Student: The target is a carbohydrate-binding domain-containing protein from Prevotellaceae, possibly just one domain of it: MKELQVPEIACFKTEAEAIPALFKSEHVPYQLIATANWHATYPYQPEVRFAIAHNNHAIFLHFCVQEDHVRAVVDANGGHVWEDSCCEFFVSPDEKAGYYNLETNCIGRALLCHGTGREGRKPAPNNVMQAIQRWTSLGTAPFSAREGSTAWQLALVIPTTSFFDDNITELSGRTMRANFYKCGDKTLQPHFLSWSPIHSEKPDFHRPEDFGIINFL

The starting design is a 63-residue minibinder: MRRRRDYSEDYLYEALLFLMLIMKFTDEEYFRDLFFRDYGEDIEKEFKKAYKRALKEYKRRLE

Predicted complex (target, then binder):
């Protein structure tokens, strides 16, 4: 499993669009989402990297993607965003209490749920979802699947209130279990990539036992 | 190892304003419960001052 140190940055800007420049100026290190656990069935591997930091009250997250087919037909929060070109952040603040899955397509539509496994997950309240700031370099207008080498970026500001079944006000000094994914179940080249390796026979991102470790500095 | 955070009025002001702007939500009891759950009443005086400052600035930015 992988382990990552999440630096604290004293930045209280709320706009997700500010994150790419912030991470460049603060020299936040980038990580690869490059483990193709099911490459025999799903051999396509887009180039994906991410960086993560925090200001003690929110997680800042930046994904950079290079892929040959993009899709963004899901136009509503809570929809099946994983069917589009999609980046995902799964995180467990307390292993005994389940995990959260934040999944965001390439035009910024997202879902956030909490539960112990794939079934019976509790969706975030609307005010929690609305507080998660999102920016994408592709804009917000939906589009059908298209061919062509495309580089795109997704940035997120994820306040601690996003952990809606927990009572977290400060991130510094916490350790959480987490993984980062890239998928696109209905893109022209379906794929499933993870940061930390997953040990299952078939594609399954709902594997908290396989999560890596993130340490909030 | 992280040093214990200083909960000055200025720190709380920045954190409260940040959260108010992101959530578009200003309910004082909500933010009081959120911050006091971890820290108890030790920050009451600083919280009251910071909340008033943050709310004033939040409203100004909406104008």
């Amino acid at each position: 499993m992988k382990e990552l140190q999440v630096p604290e940055i004293a930045c209280f800007k709320t706009e997700a669009e500010a994150i790419p420049a912030l991470f460049k100026s603060e020299h936040v290190p980038y990580q690869l989402i490059a483990t193709a656990n099911w490459h025999a069935t799903y051999p396509y591997q887009p180039e994906v990297r991410f960086a993560i930091a925090h200001n003690n009250h929110a997680i800042f997250l930046h994904f950079c993607v290079q892929e040959d087919h993009v899709r963004a037909v899901v136009d509503a929060n809570g929809g099946h965003v994983w069917e589009d070109s999609c980046c995902e952040f799964f995180v467990s603040p307390d292993e005994k209490a389940g995990y959260y899955n934040l999944e965001t397509n390439c035009i910024g539509r997202a879902l956030l749920c909490h539960g112990t496994g794939r079934e019976g997950r509790k969706p975030a309240p609307n005010n929690v979802m609305q507080a998660i700031q999102r920016w994408t370099s592709l804009g917000t207008a939906p589009f059908s699947a298209r061919e062509g080498s495309t580089a795109w970026q997704l940035a997120l500001v994820i306040p601690t209130t996003s952990f809606f079944d927990d009572n977290i006000t400060e991130l510094s000094g916490r350790t959480m279990r987490a993984n980062f994914y890239k998928c696109g179940d209905k893109t022209l080249q379906p794929h499933f990539l993870s940061w930390s390796p997953i040990h299952s026979e078939k594609p399954d991102f709902h594997r908290p036992e396989d999560f890596g470790i993130i340490n909030f500095l | 190892m992280r040093r214990r955070r200083d909960y000055s009025e200025d720190y709380l002001y920045e954190a409260l304003l940040f959260l108010m702007l992101i959530m578009k939500f200003t309910d004082e009891e909500y933010f009081r419960d959120l911050f006091f759950r971890d820290y108890g009443e030790d920050i009451e005086k600083e919280f009251k001052k910071a909340y008033k400052r943050a709310l004033k600035e939040y409203k100004r930015r909406l104008e």

Where does it sit?

Tutor: Its first helix lies against target F12, T14, H57 and a strand surface including Q133, V157 and P159. Its second helix and loops meet the target loop around N167 to S172. These structures are computed rather than measured, as is every verdict on whether binding rises, falls or holds. Each candidate is compared with the template, the best design so far.

Student: Binder I22, in the first helix, packs against target T14, Q133, V157 and P159. What does I22L do?

Tutor: It comes out behind in the prediction, so I22 stays. No reliable pose emerges. Leucine is just as hydrophobic but branches farther from the backbone, so shape probably matters here.

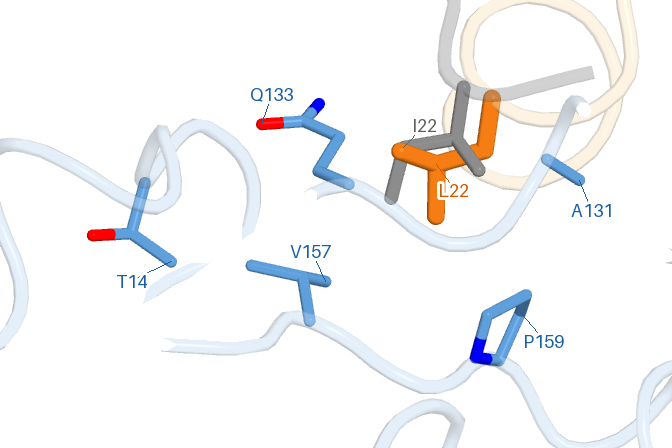
Binder I22L near target T14, Q133, V157 and P159, with the old side chain gray, the new one orange and target residues blue. Each close-up shows one of several predicted models, with close polar atoms joined by dashes; the discussion ignores those that don't recur across predictions.

Student: Binder R37, in a loop, rests against target N167. What about R37Q?

Tutor: That is predicted to boost binding greatly, and it becomes the template. Glutamine only grazes N167, so the contacts don't explain the gain.

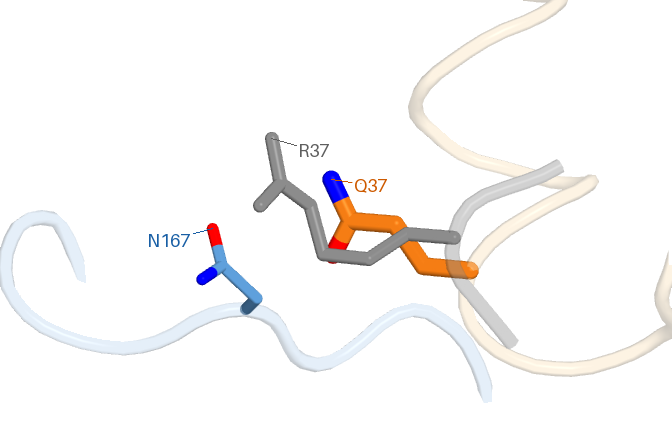
Binder R37Q beside target N167.

Student: And I22L on this template, where the isoleucine touches target T14, Q133 and P159?

Tutor: The candidate falls far behind in the prediction. Again it has no dependable pose, which strengthens the inference that this patch suits isoleucine's shape.

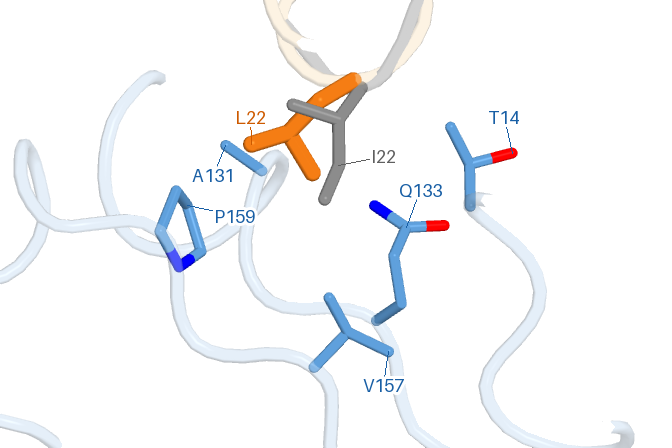
Binder I22L, overlaid on the earlier pose, near target T14, A131, Q133, V157 and P159.

Student: Binder E14, in the first helix, lies against target F12. How does E14N fare?

Tutor: Predicted binding is about unchanged, and the template keeps E14. Asparagine also packs against F12, suggesting that this contact needs neither the charge nor the extra length.

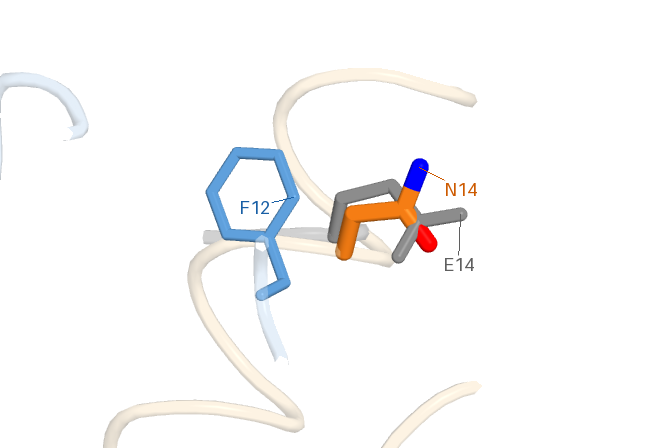
Binder E14N beside target F12.

Student: The binder's loop residue Y39 packs against target E170 and hydrogen-bonds to it. What happens with Y39V?

Tutor: It is predicted to diminish binding sharply, so Y39 remains. The placement becomes uncertain. Valine has neither a broad ring nor a hydroxyl, so it probably cannot replace either interaction.

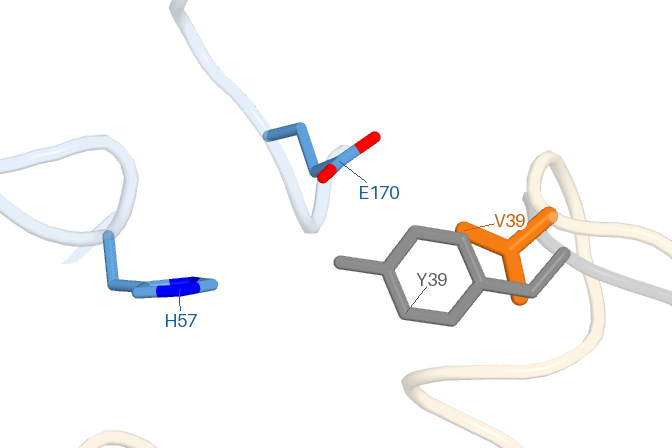
Binder Y39V, overlaid on the earlier pose, near target H57 and E170.

Student: Binder Q37 only brushes target N167. What about Q37N?

Tutor: It comes out far behind in the prediction, and Q37 stays. No trustworthy pose is found. Asparagine is shorter and favors different backbone conformations, which might disturb the loop, but such a faint contact explains little.

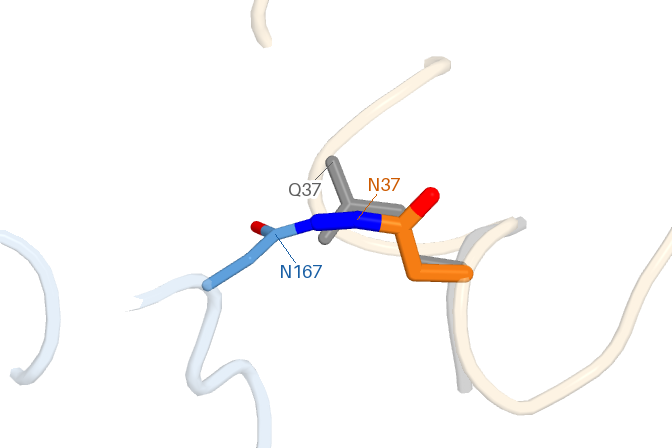
Binder Q37N beside target N167.

Student: Y7, in the binder's opening loop, also packs against target E170 and hydrogen-bonds to it. What does Y7N do?

Tutor: Predicted binding drops steeply, so Y7 is kept. The candidate has no convincing pose. Asparagine can donate hydrogen bonds, but likely lacks the reach and packing surface that tyrosine offers E170.

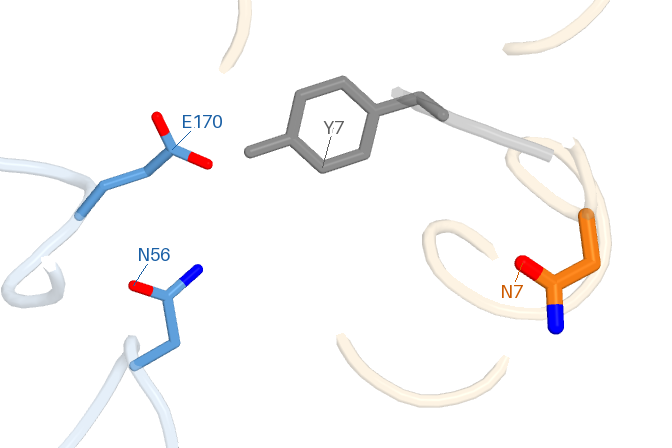
Binder Y7N, overlaid on the earlier pose, near target N56 and E170.

Student: Binder D38, in a loop, hydrogen-bonds to target T169, including its backbone, and sits near the like-charged E170. And D38Y?

Tutor: The prediction puts it far behind, so D38 stays. Tyrosine packs against target I168, T169 and E170 and hydrogen-bonds to R174, while binder R5 gains a bond to target S172. But the T169 bonds vanish, binder Y7 loses its bond to E170, and binder L21 leaves target T14. The bulky ring may shift the binder at the expense of existing contacts.

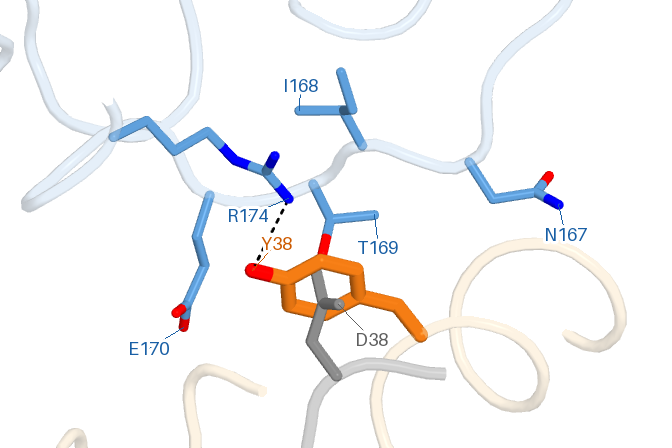
Binder D38Y near target N167, I168, T169, E170 and R174.

Student: L34, in the binder's second helix, packs against target T169. What about L34R?

Tutor: This replacement is predicted to boost binding and joins the template. Arginine still packs against T169 and adds a hydrogen bond to target T160. Its long stem plausibly stands in for leucine while its tip reaches a polar partner.

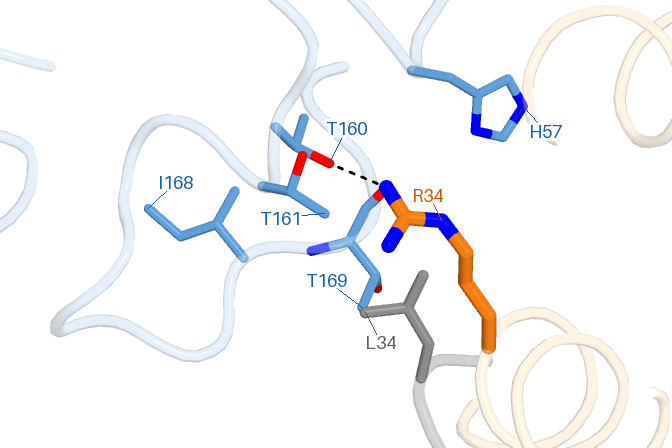
Binder L34R near target H57, T160, T161, I168 and T169.

Student: Binder L21, in the first helix, touches target T14, while Q37 now has no consistent contact. What do L21E and Q37R do together?

Tutor: The pair comes out ahead in the prediction, and both are carried forward. E21 still packs against T14, and R37 hydrogen-bonds to the backbone of target N167. Binder R34 trades its earlier T160 bond and T169 packing for a bond to the T160 backbone. Binder F35 moves from target H57 to T161, and binder F36 meets H57.

The backbone bonds may help, but neither replacement can take sole credit. Since removing R37 was favorable earlier, its value may depend on the surrounding sequence.

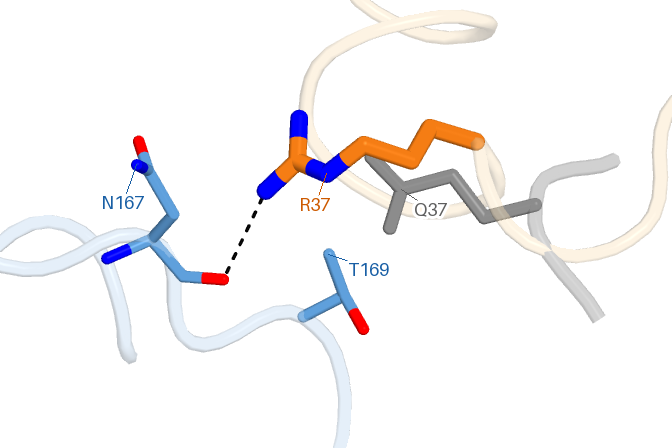
Binder Q37R near target N167 and T169.

Student: Binder D38 now makes only slight contact with target T169. How does D38Y fare here?

Tutor: Again it is predicted to diminish binding greatly, and D38 remains. Tyrosine merely skims target T169 and R174. Some contacts appear, including a bond from binder Y11 to target N56, but binder Y7 loses its N56 bond, R34 its T160 backbone bond, and F35 its T161 packing. Both candidates suggest that the ring unsettles other contacts, whether or not aspartate holds T169.

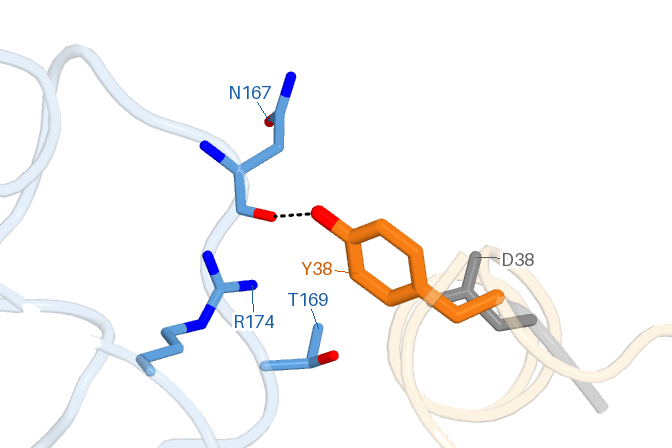
Binder D38Y near target N167, T169 and R174.

Student: In the binder's loops, R5 forms a salt bridge with target E8, packs against N56 and hydrogen-bonds to S172, while F36 lies against target H57. What about R5L with F36S?

Tutor: Together they land far behind in the prediction, and neither is kept. No pose is well supported. Leucine cannot make arginine's polar interactions and serine lacks a ring, so either change, or both, could be responsible.

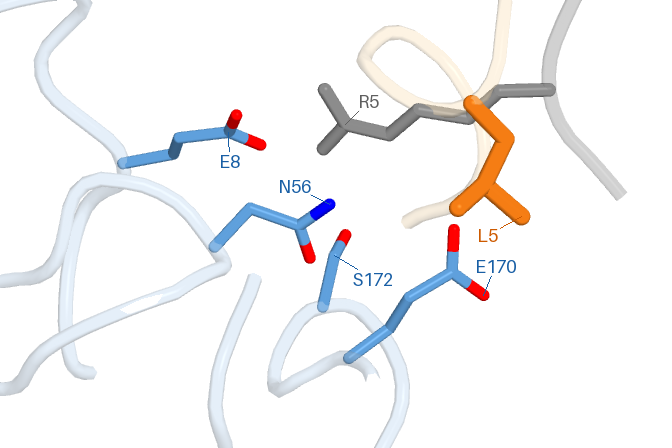
Binder R5L, overlaid on the earlier pose, near target E8, N56, E170 and S172.

Student: R2, near the binder's N-terminus, touches target S172 and the like-charged R174. What does R2A do?

Tutor: It comes out roughly level in the prediction, so R2 stays. Alanine makes no lasting contact. Perhaps lost packing and relieved repulsion cancel, or this end simply contributes little.

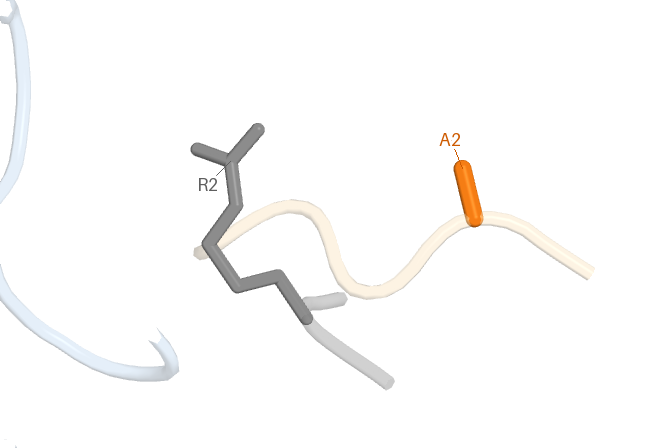
Binder R2A, with the old binder overlaid on the new pose and no target residue close enough to draw.

Student: Binder E21 packs against target T14. And E21Q?

Tutor: Predicted binding is much diminished, so E21 is retained. Glutamine still touches T14, and binder R34 and F35 regain their packing on target T169 and H57. However, the R34 bond to the T160 backbone goes, as do binder Y7's bond to target N56 and binder I22's contact with target A131. The negative charge may help position the binder, though the T14 contact doesn't show how.

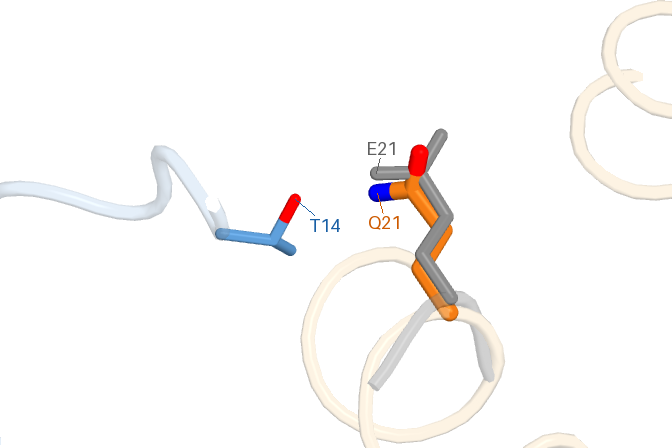
Binder E21Q beside target T14.

Student: L19, in the binder's first helix, just grazes target H57. What happens with L19H?

Tutor: The prediction places it far behind, and L19 stays. Histidine hydrogen-bonds to H57 and packs against it, and binder A15 and F18 also gain contact there. Yet F18 leaves target N55, and the bonds from binder Y7 to N56 and from R34 to the T160 backbone disappear. Accommodating a polar ring may cost more than its new bond returns.

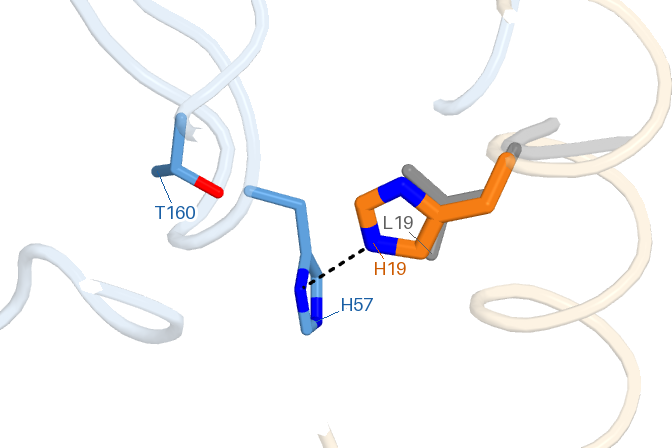
Binder L19H near target H57 and T160.

Student: Binder F18, in the first helix, packs against target F12, K13, T14, N55, A58 and V157. Binder R34 hydrogen-bonds to the backbone of target T160 and I168. What about F18S with R34T?

Tutor: The pair is predicted to diminish binding severely, leaving the template unchanged. No reliable pose emerges. Serine would leave the ring's space unfilled, and threonine probably cannot reach those backbone groups, but their effects cannot be separated.

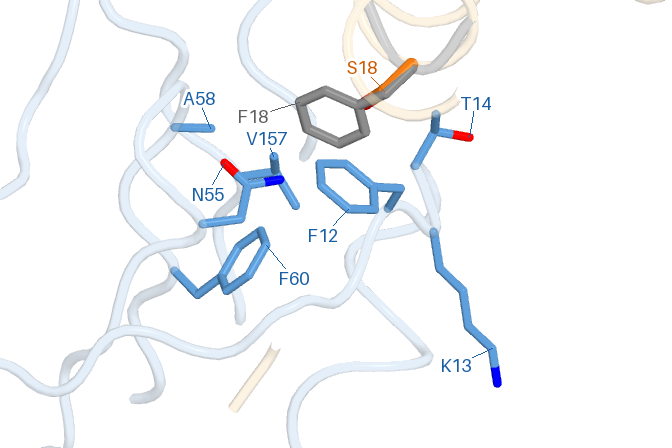
Binder F18S, overlaid on the earlier pose, near target F12, K13, T14, N55, A58, F60 and V157.

Student: Which design is best overall?

Tutor: The one with L21E and L34R, with position 37 back to arginine. It comes out far ahead of the start in the prediction, and its modelled interface is confident: MRRRRDYSEDYLYEALLFLMEIMKFTDEEYFRDRFFRDYGEDIEKEFKKAYKRALKEYKRRLE

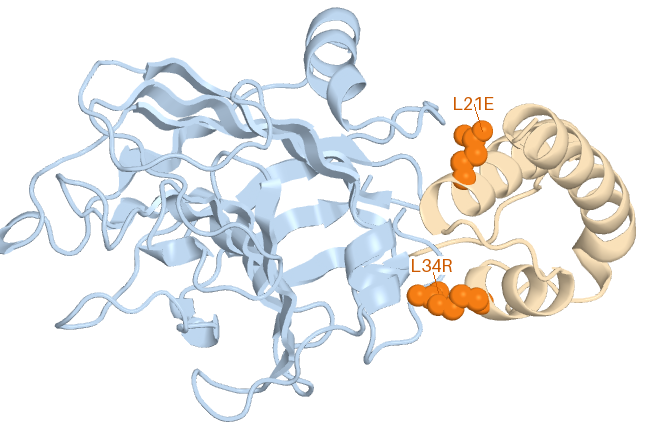
The final complex, with the target pale blue, the binder pale orange and side chains differing from the start as orange spheres.

Student: What does this target want from a binder?

Tutor: The predictions favor isoleucine at binder position 22, against target T14, Q133 and P159, and tyrosines at 7 and 39 around target E170. They favor arginine at 34, long enough to reach target T160, and glutamate over glutamine at 21. Binder F18, R5 and F36 also look worth keeping, although each was replaced only within a pair. Position 37 appears to suit glutamine or arginine depending on context, while 2 and 14 tolerate the replacements tried.

The predictions argue against leucine at 22, asparagine at 37 and small substitutes for the tyrosines. They also disfavor tyrosine at 38 and histidine at 19, where new local contacts come with losses elsewhere in the interface.